The surface this binder covers on the HRDC domain-containing protein from Flavobacterium sp. is a patch of short helices and loops, with a phenylalanine set among polar and charged side chains.

The target sequence is: MKTQKSENRLQQDDLTIDELKTFKALRSWRNDLAEKLNWSAFRICHNSHLLEIAKKNPKTFSELENISSFGKARAEKYGDDIILVLNSFKQI

The starting design, a 73-residue helical minibinder, is: SPSDEEVEDMIDEILTEARRVAEEGARRGLVRRAARRIMRIGRRAARLASSRRMYEDVQIVVDEIIVNMLANQ

Structure prediction before any mutation:
Amino acid sequence: MKTQKSENRLQQDDLTIDELKTFKALRSWRNDLAEKLNWSAFRICHNSHLLEIAKKNPKTFSELENISSFGKARAEKYGDDIILVLNSFKQI
Amino acid sequence: SPSDEEVEDMIDEILTEARRVAEEGARRGLVRRAARRIMRIGRRAARLASSRRMYEDVQIVVDEIIVNMLANQ
Repeated sequence: MKTQKSENRLQQDDLTIDELKTFKALRSWRNDLAEKLNWSAFRICHNSHLLEIAKKNPKTFSELENISSFGKARAEKYGDDIILVLNSFKQI
Repeated sequence: SPSDEEVEDMIDEILTEARRVAEEGARRGLVRRAARRIMRIGRRAARLASSRRMYEDVQIVVDEIIVNMLANQ
């Protein structure tokens, strides 16, 4: 395992501990879906998408589709699932 | 696997470049240069793919990114 390249730099620099928990939940969801579809995980979306979603915590479908490179098509396909994951961590 | 991680990193690099271009409202020449760089990285990622499925998925994703970036000109 490549500890410096794959684990720590972007996540520690960019995310709080709560955001990191959200990111890991989103990544789990994406990886499980990719496995069911027999796809590479990045065909669903990328770690950079999930990092931005975890950090911005979009509360609505419109906010999700406005995440830059994520876009409307992915929001339409996956938005319900992603918002369900985000709602599991919301307290307000 | 190590090659899978490298492919994913290269795809993230491609997305970062495409997002930079979209956010900056880049002129057509800069968009073309970015598209060329993205295709070059995509070809390298496809060569590192550990399976035919991953190879095809790289090509699908790179094509989608390019089409979306060009459509926003």

Binder helices 1 and 3 enclose the target's Phe42 with Val7, Ile11, Met54, Val58 and Val61, while polar contacts line the rim. Structures here are computed, as is every gain or loss of binding, and nothing is measured. Each variant is built on the best design so far, the template, and compared with it. Edits always refer to the binder.

We begin with D9W, D12Q and D57L. On helix 1, Asp9 has no steady partner and Asp12 rests against the target's His46. Asp57, on helix 3, hydrogen-bonds to the side chain and backbone of target Ser40, lies against Phe42 and forms a salt bridge with Arg43. In the prediction, these edits seem to diminish affinity sharply. No reliable pose emerges. Leucine cannot make aspartate's polar bonds, a plausible cause, though the other edits may contribute.

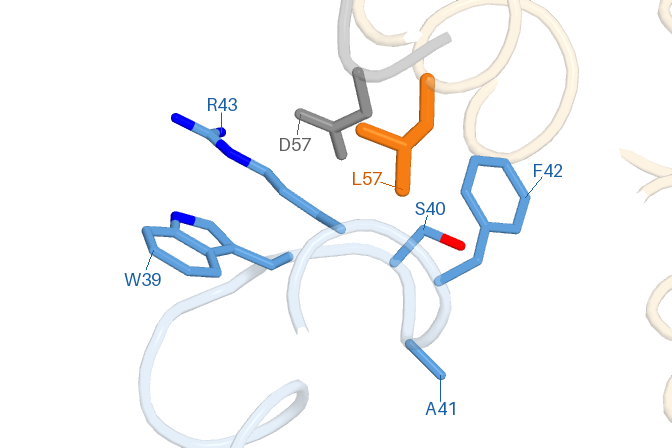
D57L beside target Trp39 through Arg43, with the old side chain gray, the new one orange and target residues blue. Only one of the repeated predictions is pictured each time, with dashes for its possible hydrogen bonds; the text counts only contacts that most of the models share.

R53Y, V58A and E64N all fall on helix 3, where Arg53 hydrogen-bonds to target Asn38, Val58 touches Phe42 and Glu64 pairs with Arg74. This variant is predicted to bind much worse, and it cannot be placed with confidence. Thinning the hydrophobic contact while disturbing polar links at both ends may be too much at once.

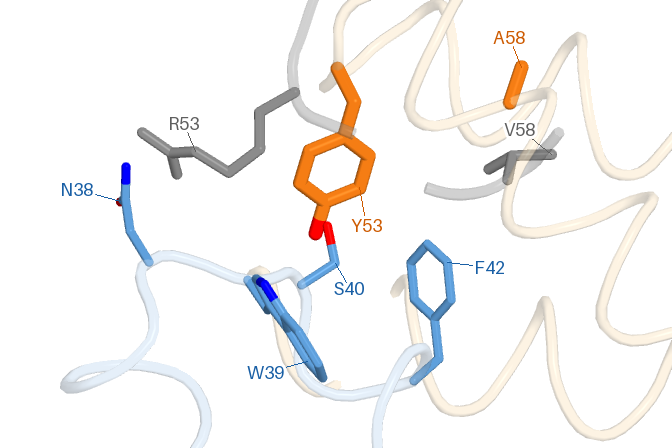
R53Y and V58A, overlaid on the template's pose, near target Asn38, Trp39, Ser40 and Phe42.

Next come D9E, M54Q and I60E. Binder Asp9 is free, Met54 leans on target Phe42, and Ile60 only grazes Arg43. With these introduced, computed affinity falls. The pose is uncertain, but I suspect that polar replacements on helix 3 give the phenyl ring poorer cover.

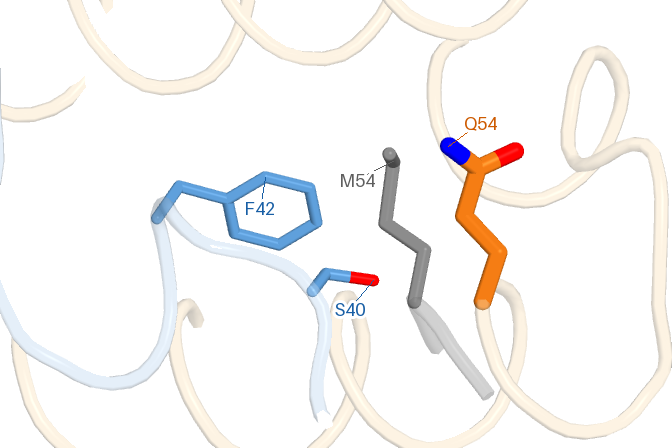
M54Q near target Ser40 and Phe42.

D57R and V61R replace residues a turn apart, both touching the target's Phe42 and Arg43. Relative to the template, predicted affinity decreases steeply. There is no trustworthy pose to inspect, although long cationic side chains would probably crowd the ring and repel Arg43.

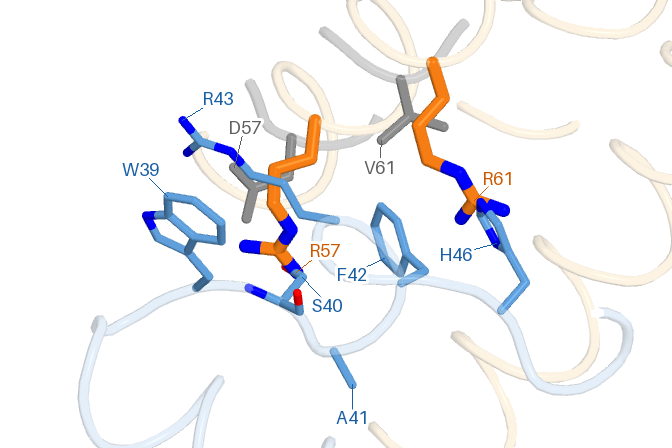
D57R and V61R, overlaid on the template's pose, near target Ser40, Phe42, Arg43 and His46.

E8R changes a helix 1 glutamate that brushes target Phe42 and Asn47, and D57H changes the partner of target Ser40 and Arg43. The modelled outcome for engagement is a large loss, with no well-defined complex. Histidine is bulkier than aspartate and mostly neutral, so it is unlikely to sustain the salt bridge.

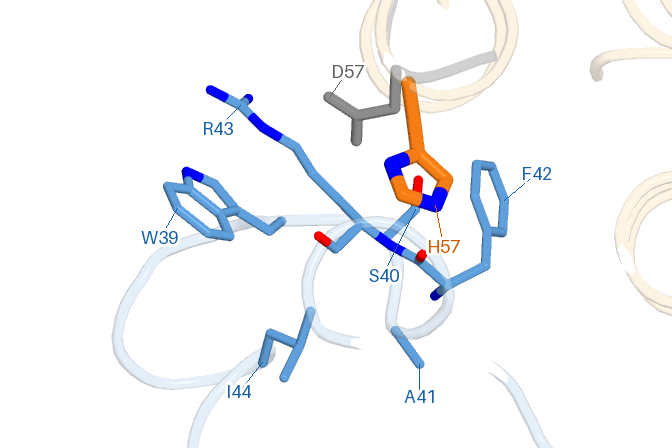
D57H, overlaid on the template's pose, beside target Trp39 through Ile44.

I11E, D12Y and V61F span both contact helices. Binder Ile11 touches target Phe42 and His46, Asp12 touches His46, and Val61 meets Phe42 and Arg43. Together the edits seem to weaken predicted binding greatly. The pose is unresolved, but a carboxylate beside Phe42 would be costly to bury, and the new aromatic rings may lack room.

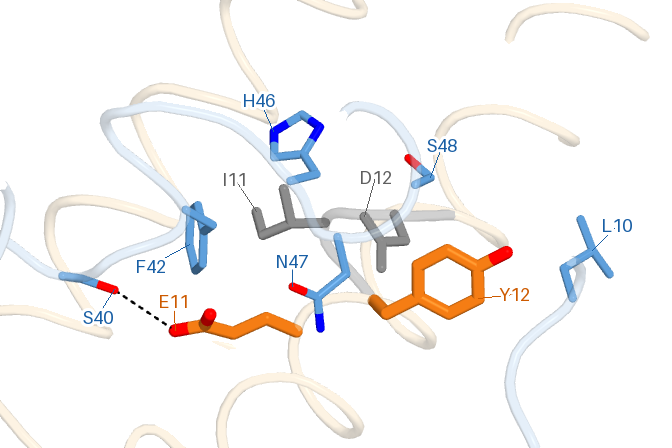
D12Y and I11E near target Phe42, His46, Asn47 and Ser48.

With R53K and I60L, the residues replaced are the arginine bonded to target Asn38 and the isoleucine at the edge of target Arg43. This variant is expected to bind about equally, and the template stays. Lys53 gives up Asn38 and sits near the like charge of Arg43, while Leu60 settles against that arginine and binder Ile11 loses target His46. The gains and losses may cancel, or these contacts may matter little.

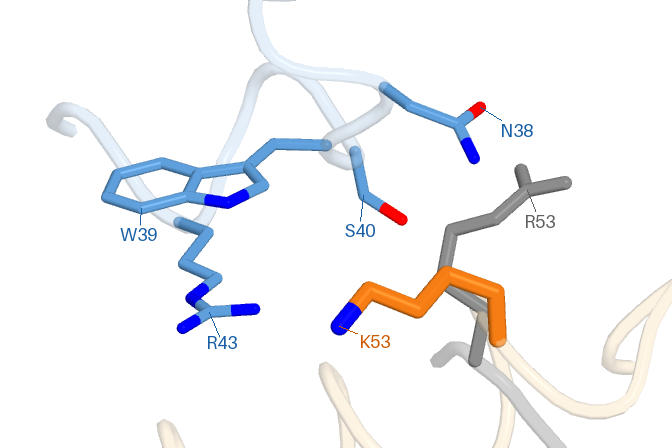
R53K near target Asn38, Trp39, Ser40 and Arg43.

E5S alters a helix 1 residue with no steady contact, and D57E lengthens the acid that meets target Ser40, Phe42 and Arg43. With both in place, computed affinity falls a long way, and no dependable pose remains. Position 57 keeps its charge, which suggests that the carboxylate's exact reach matters too.

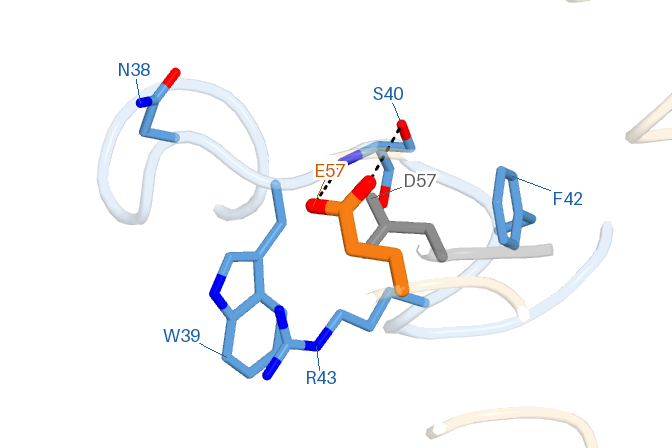
D57E near target Asn38, Trp39, Ser40, Phe42 and Arg43.

D57Q and E64Q put amides in place of the acids paired with target Arg43 and Arg74. Predicted affinity decreases markedly against the template. The binder's placement is unclear. Glutamine can hydrogen-bond but cannot balance either arginine's charge, a likely part of the cost.

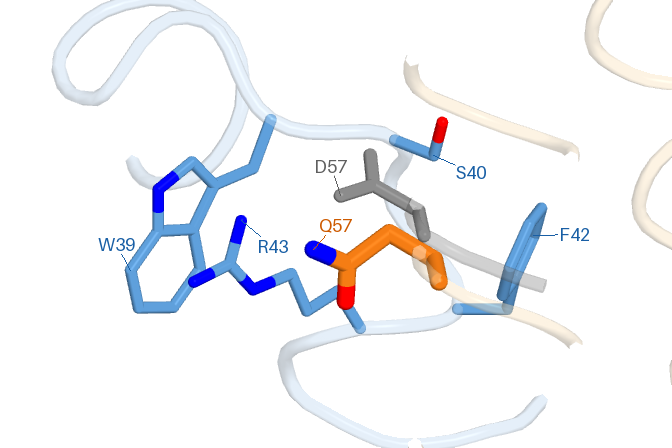
D57Q, overlaid on the template's pose, near target Trp39, Ser40, Phe42 and Arg43.

S50R edits a loop serine without a steady partner, and V61Y edits the valine against target Phe42 and Arg43. The computed result is a loss of binding strength, without a convincing pose. Arginine, phenylalanine and tyrosine at position 61 all accompany losses, consistent with a tight space, though none is tried alone.

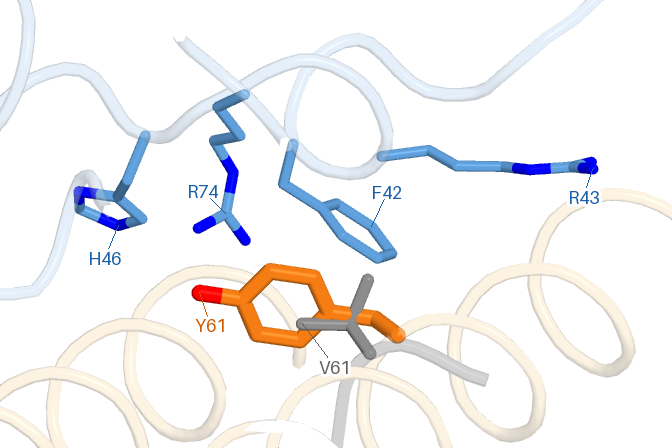
V61Y near target Phe42, Arg43, His46 and Arg74.

E5N with D57E again changes the uncommitted Glu5 and the aspartate held by target Ser40 and Arg43. The pair seems to diminish modelled affinity, and the complex is again poorly defined. The extra methylene at 57 is the shared suspect. No contact explains why the loss is smaller than with E5S.

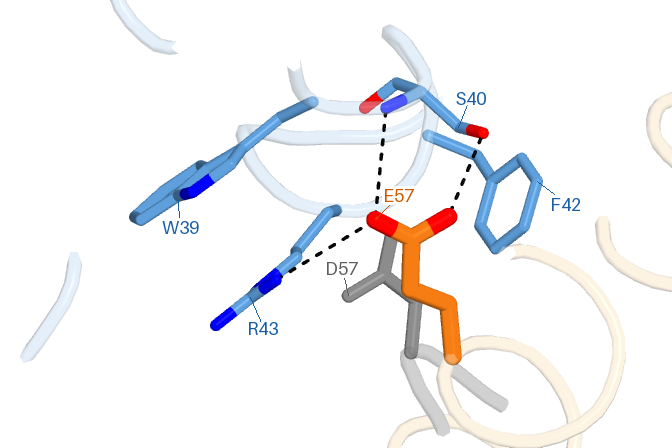
D57E near target Trp39, Ser40, Phe42 and Arg43.

D9Q, D12S and E64A remove the binder's unpaired Asp9, its Asp12 against target His46, and its Glu64 opposite target Arg74. The variant is predicted to bind far worse, with no secure pose. Stripping negative charge from a face that meets target arginines may be responsible, even with Asp57 intact.

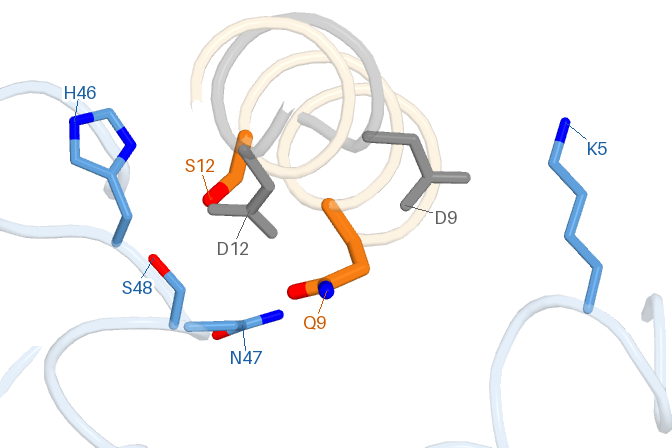
D12S and D9Q, overlaid on the template's pose, near target Lys5, His46, Asn47 and Ser48.

R20E reverses a charge on helix 1, and Q73N shortens the C-terminal side chain. Neither old residue has a steady target contact. With these introduced, predicted affinity rises greatly, and the variant becomes the template. Glu20 lies against target Arg9 and forms a salt bridge, while Asn73 stays free. The pose shifts: binder Glu5 pairs with target Arg27 and Glu8 settles on Ser40 and Phe42, as Val7 leaves Phe42 and Ile11 leaves His46. The charge reversal looks the likelier driver, but the edits are not separated.

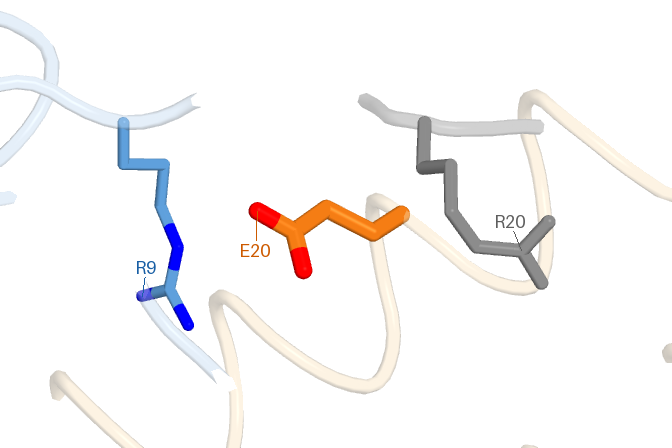
R20E near target Arg9, with the earlier binder overlaid on the variant's pose.

On this template, I11Q replaces an isoleucine touching target Phe42, and E20D shortens the partner of target Arg9. Computed affinity is maintained, and neither edit is carried forward. Gln11 still meets the ring, and Asp20 keeps the salt bridge while touching target Thr3 and Lys5. Binder Glu8 gains a hydrogen bond to the target's Ala41 backbone, whereas Glu13 loses Arg9 and Met54 loses Phe42. Apparently either acid serves at 20, and a neutral polar side chain fits at 11.

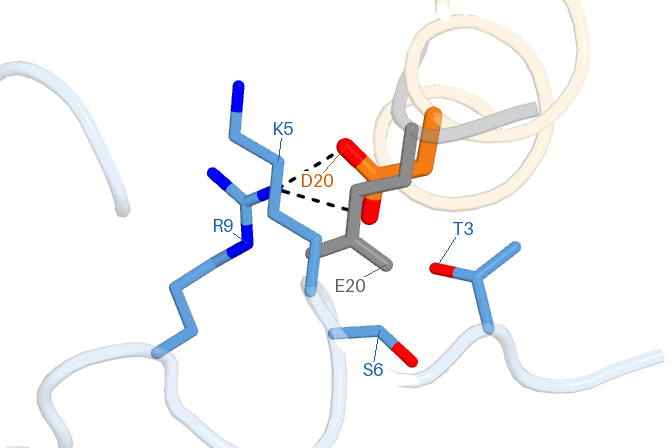
E20D near target Thr3, Lys5, Ser6 and Arg9.

Now take R19E and L48R. On helix 1, Arg19 currently hydrogen-bonds to target His46 and lies near the like charge of Arg74, while Leu48, on helix 2, has no steady target contact. The predicted outcome is a large loss. In a shifted pose, Glu19 hydrogen-bonds to target Ser69 and Arg48 finds no partner. Binder Glu5 and Asp9 lose their salt bridges to target Arg27, although Glu8 gains one to Arg30. Arginine at 48 might disturb the binder's own helical packing, but the contacts cannot assign the blame.

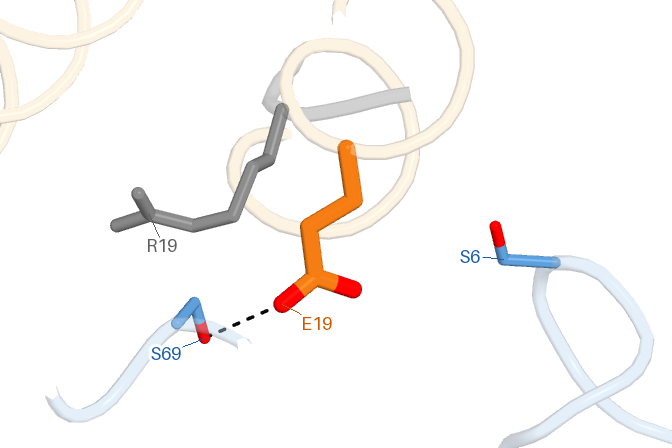
R19E near target Ser6 and Ser69, with the earlier binder overlaid on the variant's pose.

E20R, N68D and N73Q restore the starting residues at 20 and 73 and add an acid to helix 3. Of the residues replaced, only Glu20 has a steady partner, target Arg9. These edits seem to reduce computed affinity severely. None of the new side chains engages the target, and the pose moves, separating binder Glu5 from target Arg27 and Glu8 from Ser40 and Phe42. New hydrogen bonds to target His46 and Ser48 apparently fail to compensate. This supports an acid at 20 without isolating it.

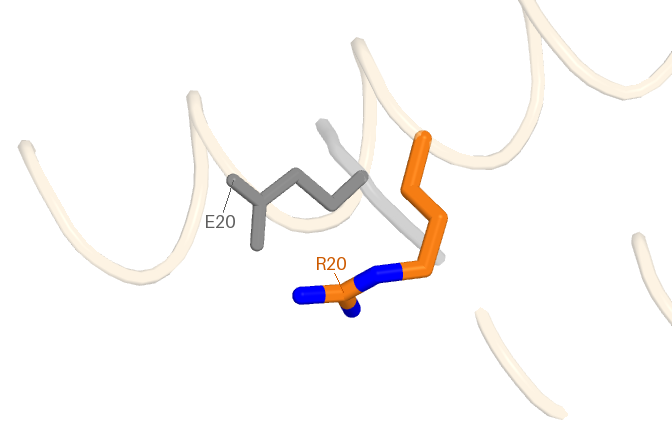
E20R, with the earlier binder overlaid on the variant's pose and no target residue near enough to draw.

M10E, E13K and R19E all lie on helix 1. Met10 has no steady contact, Glu13 pairs with target Arg9, and Arg19 sits on target His46 near Arg74. This variant is predicted to bind better and becomes the template. Glu19 keeps a hydrogen bond to His46, touches Ser69 and forms a salt bridge with Arg74, while Glu10 and Lys13 stay free. Binder Asp12 gains hydrogen bonds to target His46 and Asn47 but loses Arg30, Glu23 bonds to Ser68, and Glu20 no longer rests against Arg9. Turning repulsion at Arg74 into attraction is a plausible reason. Yet R19E alongside L48R makes no such bridge, so any benefit appears to depend on the accompanying edits.

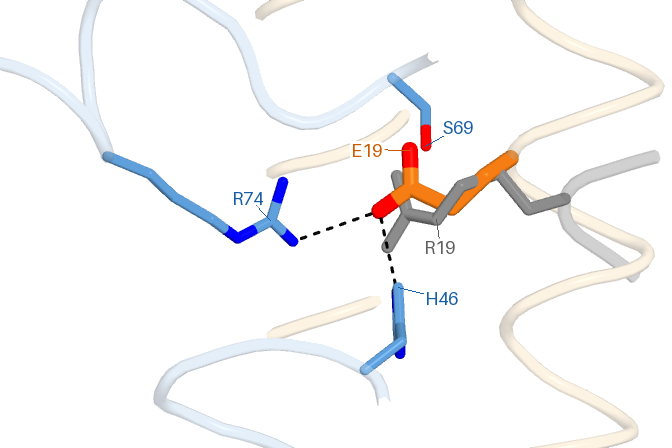
R19E near target His46, Ser69 and Arg74.

That design is the best overall, carrying M10E, E13K, R19E, R20E and Q73N. It has a confidently modelled interface and is predicted to bind far better than the start.

Its sequence is: SPSDEEVEDEIDKILTEAEEVAEEGARRGLVRRAARRIMRIGRRAARLASSRRMYEDVQIVVDEIIVNMLANN

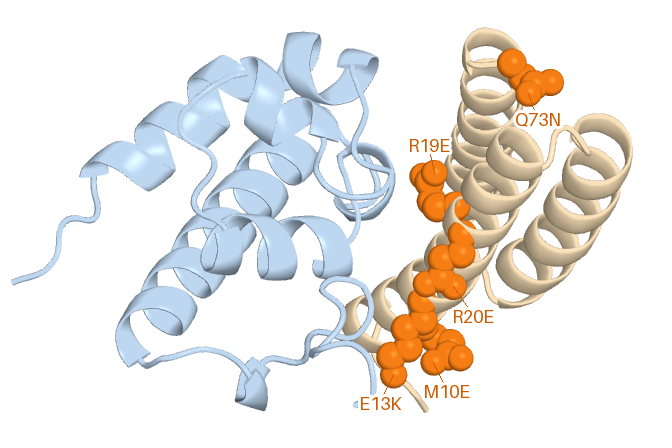
The final complex, with the target pale blue, the binder pale orange and side chains that differ from the start as orange spheres.

What the predictions favor against this target is a close-fitting cradle for Phe42, bordered by acids. Binder Ile11, Leu15, Met54, Val58 and Val61 supply the aliphatic lining, with glutamine tolerated at 11. Aspartate at 57 appears to have the reach and charge for target Ser40 and Arg43. Every variant replacing it loses predicted affinity, even with glutamate, though each carries other edits. Nearby, lysine at 53 and leucine at 60 are tolerated together.

Along helix 1, the favored arrangement has Glu8 at the target's Ala41 backbone, Asp9 at Asn47, Asp12 at His46 and Asn47, Glu19 at His46 and Arg74, and Glu23 at Ser68 and Ser69. An acid at binder position 20 also accompanies the better designs, although its link to target Arg9 is not a steady feature of the final interface. Likewise, binder Glu64 ends without a steady partner, yet every variant removing it fares much worse. The predictions argue against bulky residues at 61, charge in the lining around Phe42, and stripping acids from the face that meets the target's arginines.